Biochemist: The target is a general stress protein 17M-like domain-containing protein from Chloroflexota, possibly just one domain: MAKTVVRLFKDSQQAEKAVADLKAAGYTAEDIGILTASISAAKRLAGDTTIAKDLSLPEAGPVCAIGPVAAVLNEVLTSKGDGEAALAATLNIPEETVKYYEFGVAMGGVLISVHTDEGRSSKAQEILRFAGAETIEKGARWSKSPGFASASRMTQTNPIDAPMSGDFRRY

The starting binder is a nanobody: QVQLQESGGGLVQAGGSLRLSCAVSGIIFSDYNMYWYRQAPGKQRELVAIIPTEGPPFYADSAKGRFTISRDNTKNTVYLQMDNLKPEDTAVYYCNAREKYTQYWGQGTQVTVSS

Folding the sequences together gives this model.
Amino acid sequence: MAKTVVRLFKDSQQAEKAVADLKAAGYTAEDIGILTASISAAKRLAGDTTIAKDLSLPEAGPVCAIGPVAAVLNEVLTSKGDGEAALAATLNIPEETVKYYEFGVAMGGVLISVHTDEGRSSKAQEILRFAGAETIEKGARWSKSPGFASASRMTQTNPIDAPMSGDFRRY
Amino acid sequence: QVQLQESGGGLVQAGGSLRLSCAVSGIIFSDYNMYWYRQAPGKQRELVAIIPTEGPPFYADSAKGRFTISRDNTKNTVYLQMDNLKPEDTAVYYCNAREKYTQYWGQGTQVTVSS
């Protein structure tokens, strides 16, 4: 059964570590989706993979995309479809969560998705967590905090849930 | 007719504070995510802070700890409180409102921080 693991990284250095670790664990460029507002970060993250440019999302504004995320956004935005809805469907997350990720991307964060199967998803989650990713799970468990400030080292909160830090204490 | 009107800019000494306001009319303000951008001479416009319709705000690293974005949906106004200002904060500050693929920009307000 297909499974997608999605995480937001505060900065491109953490995302670069995550991508390197995923590739070392046997995930291919076709398994790894990347969304960032920074062309320079995209160049460092893409390796030999083609970067989709000239894309725009409602909350994030101009973005670069790589891998499965690029494929979906190219297809949908070329036909004047809804890029947020397409991301939500592809990543198997609510549209409100996509909007929250877009804000993170707009502020310099990097969204990474791993497109895999049920049997390999725990490995991908572990790799992303070790690299310093924040996770947003369906439901109310991800706490909220002011922007990325309290999460600048390791985590960012989903606004649907109560703040963790500051409110951050509960991690 | 949508209008975004920034105010509160001006000249301030380093270490000082300013509070920018952006009054919005012509939209259902509570449906819009609000953004502050700035543009220094000769540089590209950069995002400073975001306050969504719901949830916590987001800040650029250059703004964290010094700037606070807030909104008052009863006054259709977004604010940027800027403390401990530095000469590097000198720029025209723009508010921006977004919902889906629709967005609007203000005309900007000049902030000048002298050393």

Where do they meet?

Structural biologist: Numbering each chain sequentially, binder L47, I50, P52 and F58 cover a hydrophobic patch formed by target Y100, F103, A106 and M107. CDR1 hydrogen-bonds to target E59, and CDR3 reaches target P58, D82 and G83. All structures and effects on binding here are computed, not measured.

Biochemist: How does N33K affect recognition of the target?

Structural biologist: Predicted recognition suffers. In CDR1, N33 hydrogen-bonds to target E59 and rests against target F103. Lysine might seem a natural partner for glutamate, but this candidate has no reliable pose.

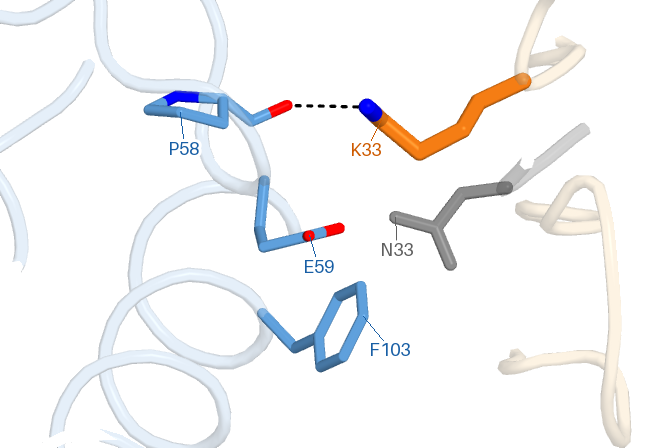
N33K, with the old side chain gray, the new one orange, and target P58, E59 and F103 blue. These views use one predicted model apiece and draw its polar contacts as dashes; the text follows the consensus of the predictions, so the two can differ.

Biochemist: Will the target be bound less tightly after P52R?

Structural biologist: Yes, less tightly, by prediction. This CDR2 proline lies against target F103. Arginine leaves the placement uncertain, perhaps because a long, charged side chain suits that aromatic surface poorly.

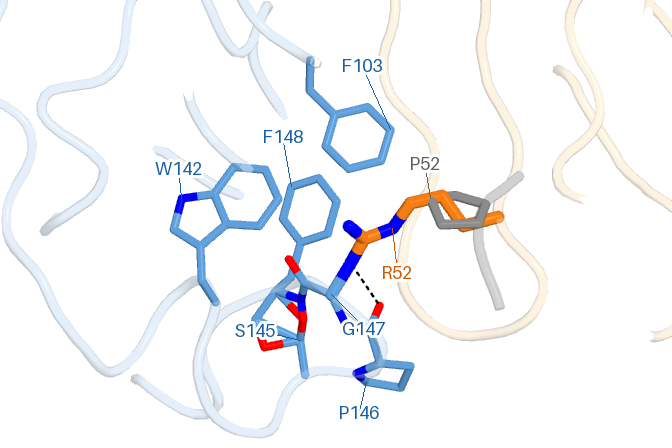
P52R, with target F103, W142 and F148.

Biochemist: How does F58Y stack up against the reference, our best design so far?

Structural biologist: Behind it on predicted binding. In CDR2, F58 contacts target Y100, F103 and M107. Tyrosine yields no convincing complex, possibly because its hydroxyl is costly to bury.

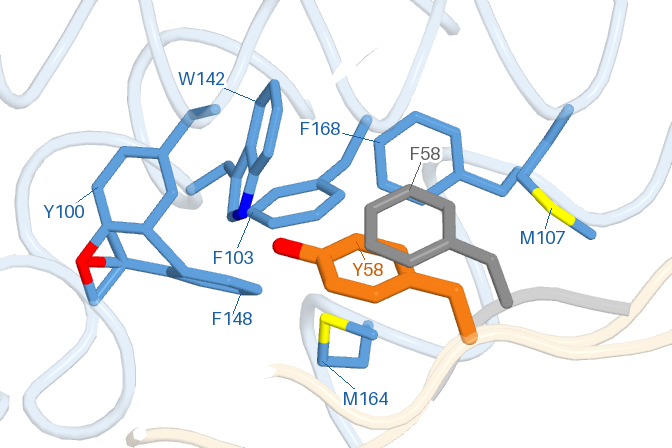
F58Y, with target Y100, F103 and M107.

Biochemist: What does Y35L do to recognition?

Structural biologist: It is predicted to suffer. Y35 in CDR1 hydrogen-bonds to the backbone of target E59. Leucine cannot supply that bond, and the candidate cannot be placed confidently.

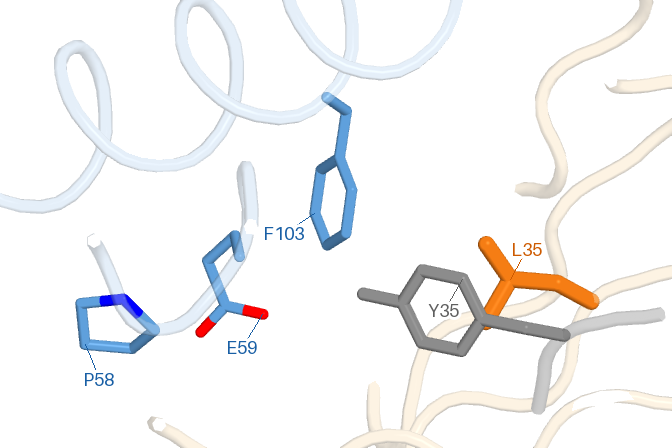
Y35L, with target P58, E59 and F103.

Biochemist: Does Y59N loosen binding?

Structural biologist: No, predicted binding tightens, and this becomes the reference. The CDR2 tyrosine only grazes target M107, while asparagine brushes target M107, W142 and S143. The pose shifts and binder K100 gains a salt bridge to target E84, so the benefit may be indirect.

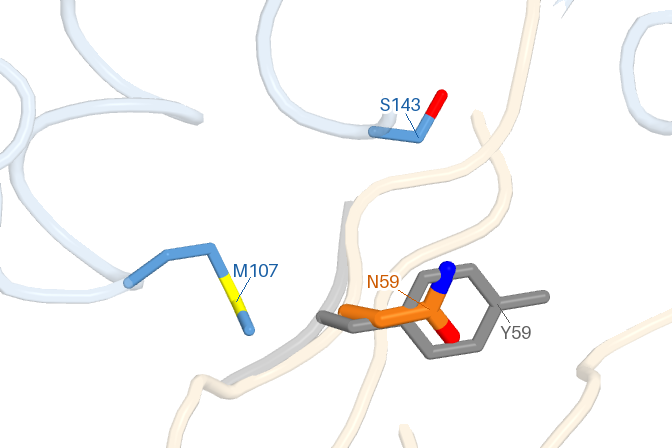
Y59N, with the old binder laid onto the new pose beside target M107 and S143.

Biochemist: How does adding P56G compare?

Structural biologist: Far ahead on predicted binding, so it is kept. Proline in CDR2 rests on target G139, whereas glycine makes a backbone-to-backbone hydrogen bond with target A140. The pose shifts: binder E54 gains a backbone hydrogen bond to target Y100 and a salt bridge to target K138, and binder P57 meets target R141, although binder N33 loses its bond to target E59. Glycine's flexibility probably lets the loop settle more closely.

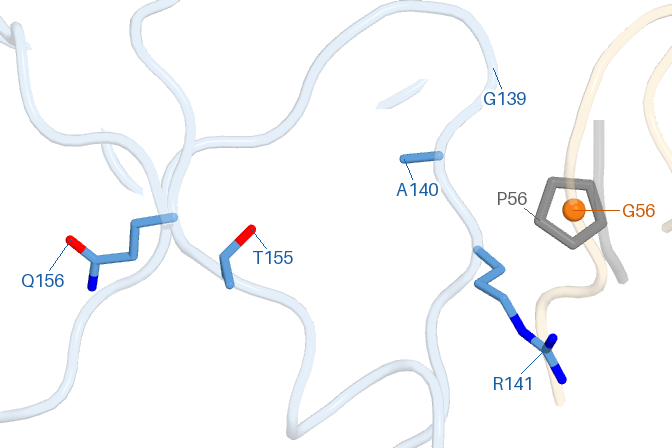
P56G, with target G139, A140 and R141.

Biochemist: Can you help me understand how Y35F affects recognition?

Structural biologist: It suffers badly in the prediction, with no dependable pose. Phenylalanine keeps the ring but lacks the hydroxyl that bonds to target E59's backbone. Together with the leucine result, that suggests the hydroxyl matters.

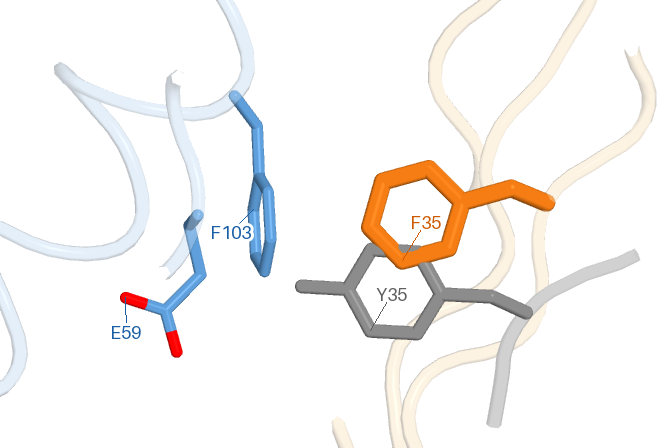
Y35F, with target E59 and F103.

Biochemist: Is the target held less tightly after F58W?

Structural biologist: Yes, the expected hold is much weaker. Binder F58 now nestles among target Y100, F103, G104, M107, I136, A140 and W142. Tryptophan gives no trustworthy arrangement and may be too bulky for that pocket.

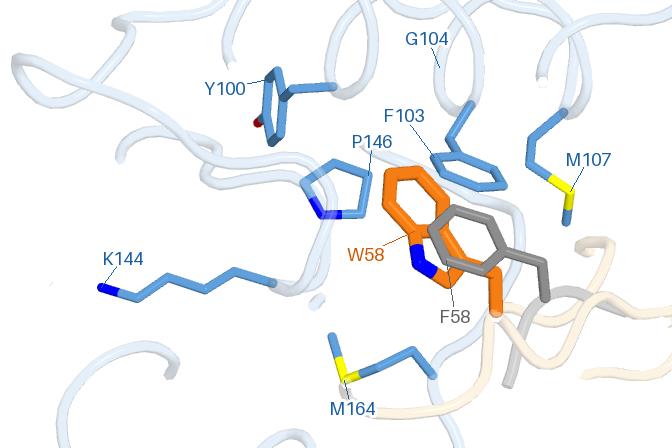
F58W, with target Y100, F103, G104 and M107.

Biochemist: Where does P52W stand against the reference?

Structural biologist: Far behind on computed binding. Binder P52 fits against target Y100 and F103. With tryptophan the pose is unresolved, plausibly because it crowds those rings or reshapes CDR2.

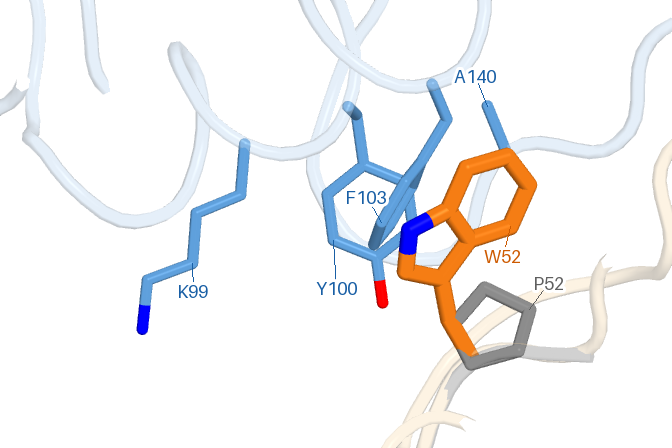
P52W laid onto the earlier design's pose, with target K99, Y100 and F103.

Biochemist: What happens to recognition with K100L?

Structural biologist: Predicted recognition falls sharply. K100 in CDR3 forms salt bridges with target D82, E84 and E95. Leucine offers that acidic cluster no charge, which may explain why no clear pose emerges.

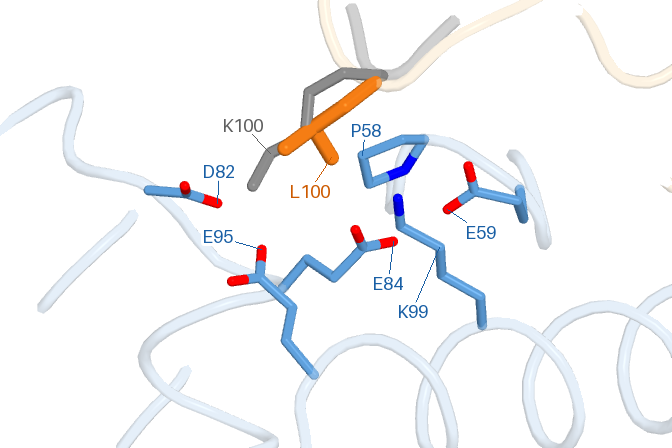
K100L laid onto the earlier design's pose, with target D82, E84 and E95.

Biochemist: Will P57E weaken binding?

Structural biologist: No, modelled binding strengthens, and the mutation joins the reference. This CDR2 proline already contacts target R141 and pairs backbones with target W142. Glutamate keeps both, adding a salt bridge to that arginine and a backbone bond to target A140, probably helped by the amide hydrogen that proline lacks.

Elsewhere, binder N33 regains its bond to target E59, binder E54 leans on target K138, and binder G55's backbone bonds to target Y100. Target A140 loses its bond with binder G56 and its contact with binder F58.

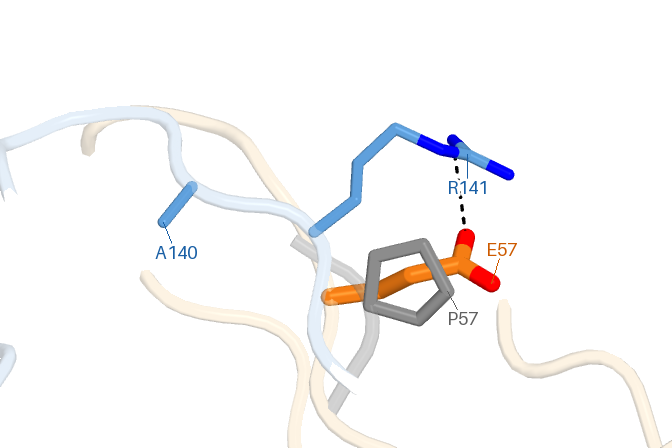
P57E, with target A140 and R141.

Biochemist: How does G56D measure up?

Structural biologist: Far behind on predicted binding. Both residues only skim target G139, A140 and R141. However, target Y100 loses its contact with binder P52 and its bond with binder G55, and binder E54 stops packing against target K138. Aspartate may distort the loop.

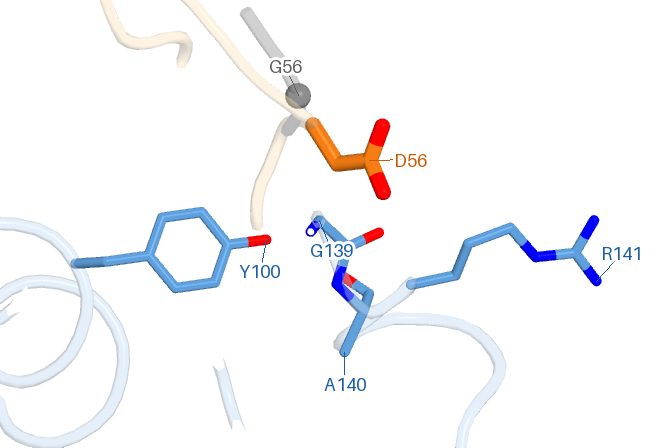
G56D, with target Y100, G139, A140 and R141.

Biochemist: How is recognition affected by N33H?

Structural biologist: It looks essentially the same in the prediction, so asparagine stays. Histidine still touches target F103 and trades the hydrogen bond to target E59 for packing against it, suggesting that bond is replaceable.

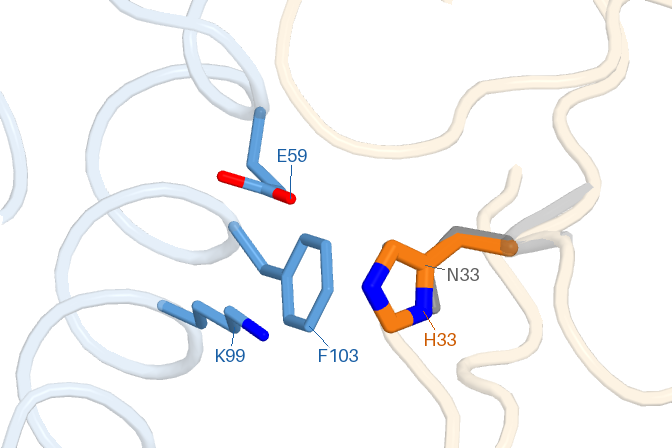
N33H, with target E59, K99 and F103.

Biochemist: Does the grip loosen with F58M?

Structural biologist: Yes, the predicted grip is far looser. Methionine keeps target Y100, F103 and W142 but loses target G104, M107 and I136. The backbone bonds from binder G55 and E57 also disappear, so the phenyl ring seems to both fill the pocket and steady the loop.

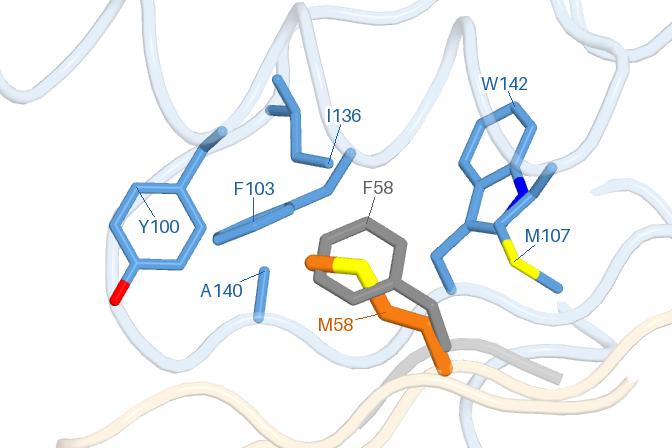
F58M, with the old binder laid onto the new pose beside target Y100, F103, M107 and W142.

Biochemist: How does the P52M candidate stack up?

Structural biologist: Far behind on modelled binding, without a credible pose. Proline sits against target Y100 and F103, and hydrophobicity alone apparently cannot replace it. Given arginine and tryptophan too, its compact, rigid shape probably matters.

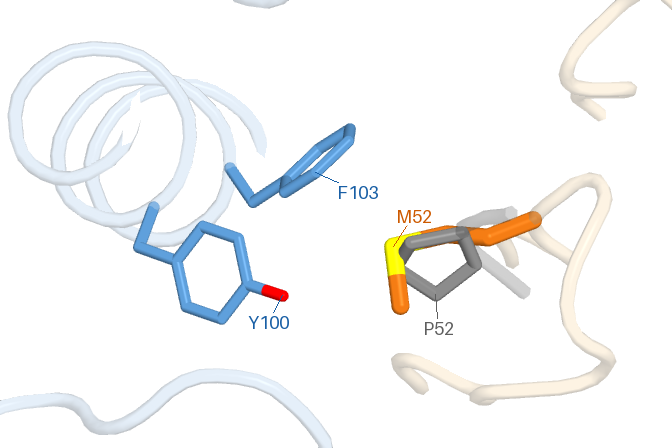
P52M, with target Y100 and F103.

Biochemist: What is the effect of N59I on recognition?

Structural biologist: Predicted recognition is about unchanged, and the reference stands. Binder N59 now shares a backbone hydrogen bond with target W142, while isoleucine instead lies against target S143, which binder K64 also comes to touch. Binder Y101 gains contact with target L57 but loses its bond to target G83. These exchanges may cancel.

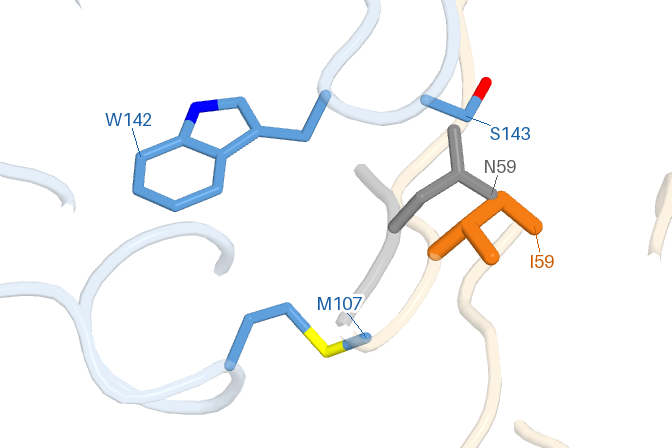
N59I, with target M107, W142 and S143.

Biochemist: Will binding be less tight after N33Y?

Structural biologist: Yes, much less tight, as computed. Tyrosine contacts target E59, K99 and F103 without asparagine's hydrogen bond. The pose shifts, and binder K100 meets target P58. Since histidine does without that bond, tyrosine's size is the likelier problem.

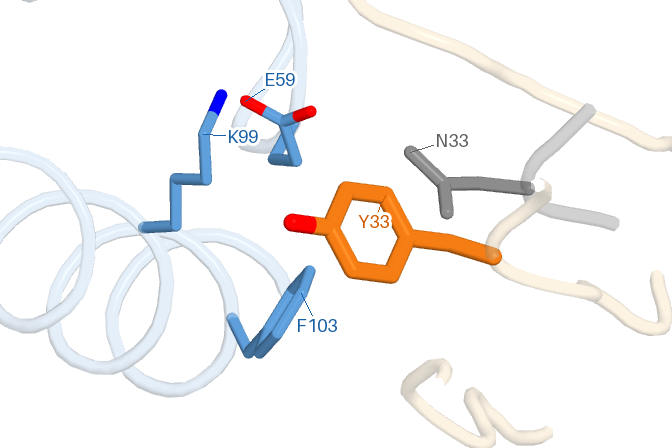
N33Y, with target E59, K99 and F103.

Biochemist: How does G56R fare against the reference?

Structural biologist: Far behind on expected binding. Arginine presses against target G139, which glycine only brushes. But binder P52 and G55 lose their interactions with target Y100, and binder E57 loses its backbone bond to target A140. With proline and both charges faring poorly, the loop probably needs glycine's small size and freedom.

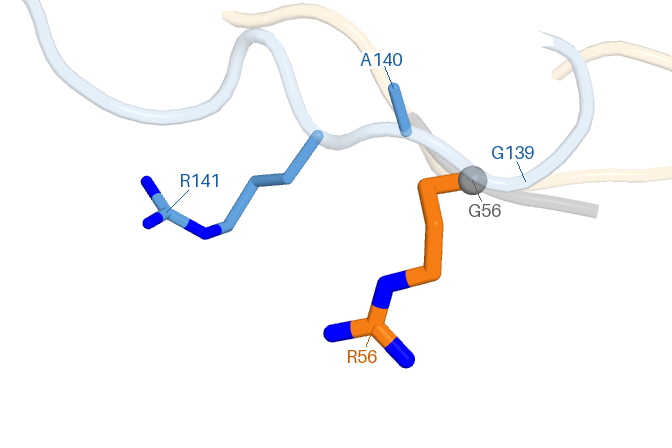
G56R, with target G139, A140 and R141.

Biochemist: Which design is best overall?

Structural biologist: Y59N/P56G/P57E, which has a confidently modelled interface and far better predicted binding than the start: QVQLQESGGGLVQAGGSLRLSCAVSGIIFSDYNMYWYRQAPGKQRELVAIIPTEGGEFNADSAKGRFTISRDNTKNTVYLQMDNLKPEDTAVYYCNAREKYTQYWGQGTQVTVSS

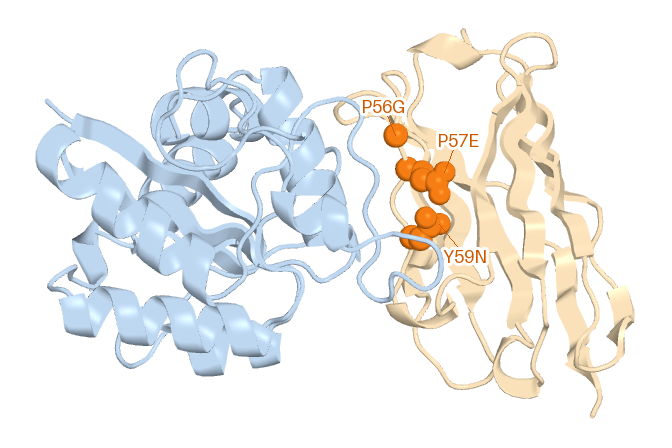
The final complex, with the target pale blue, the binder pale orange and the side chains changed by Y59N/P56G/P57E as orange spheres.

Biochemist: What does this target want from a binder?

Structural biologist: The predictions favor a closely fitted hydrophobic center, with binder F58 and P52, alongside L47 and I50, covering the patch around target Y100, F103 and M107. In CDR2 they favor glycine at 56 and glutamate at 57, apparently letting the binder pair backbones with target A140 and W142 and form a salt bridge to target R141. They also favor binder Y35's hydroxyl for target E59's backbone, and binder K100's positive charge for target D82 and E84.

There is some latitude at binder 33, for asparagine or histidine, and at binder 59, for asparagine or isoleucine. The predictions argue against lysine or tyrosine at binder 33, larger residues at binder 52 or 56, and even conservative replacements for binder Y35 or F58.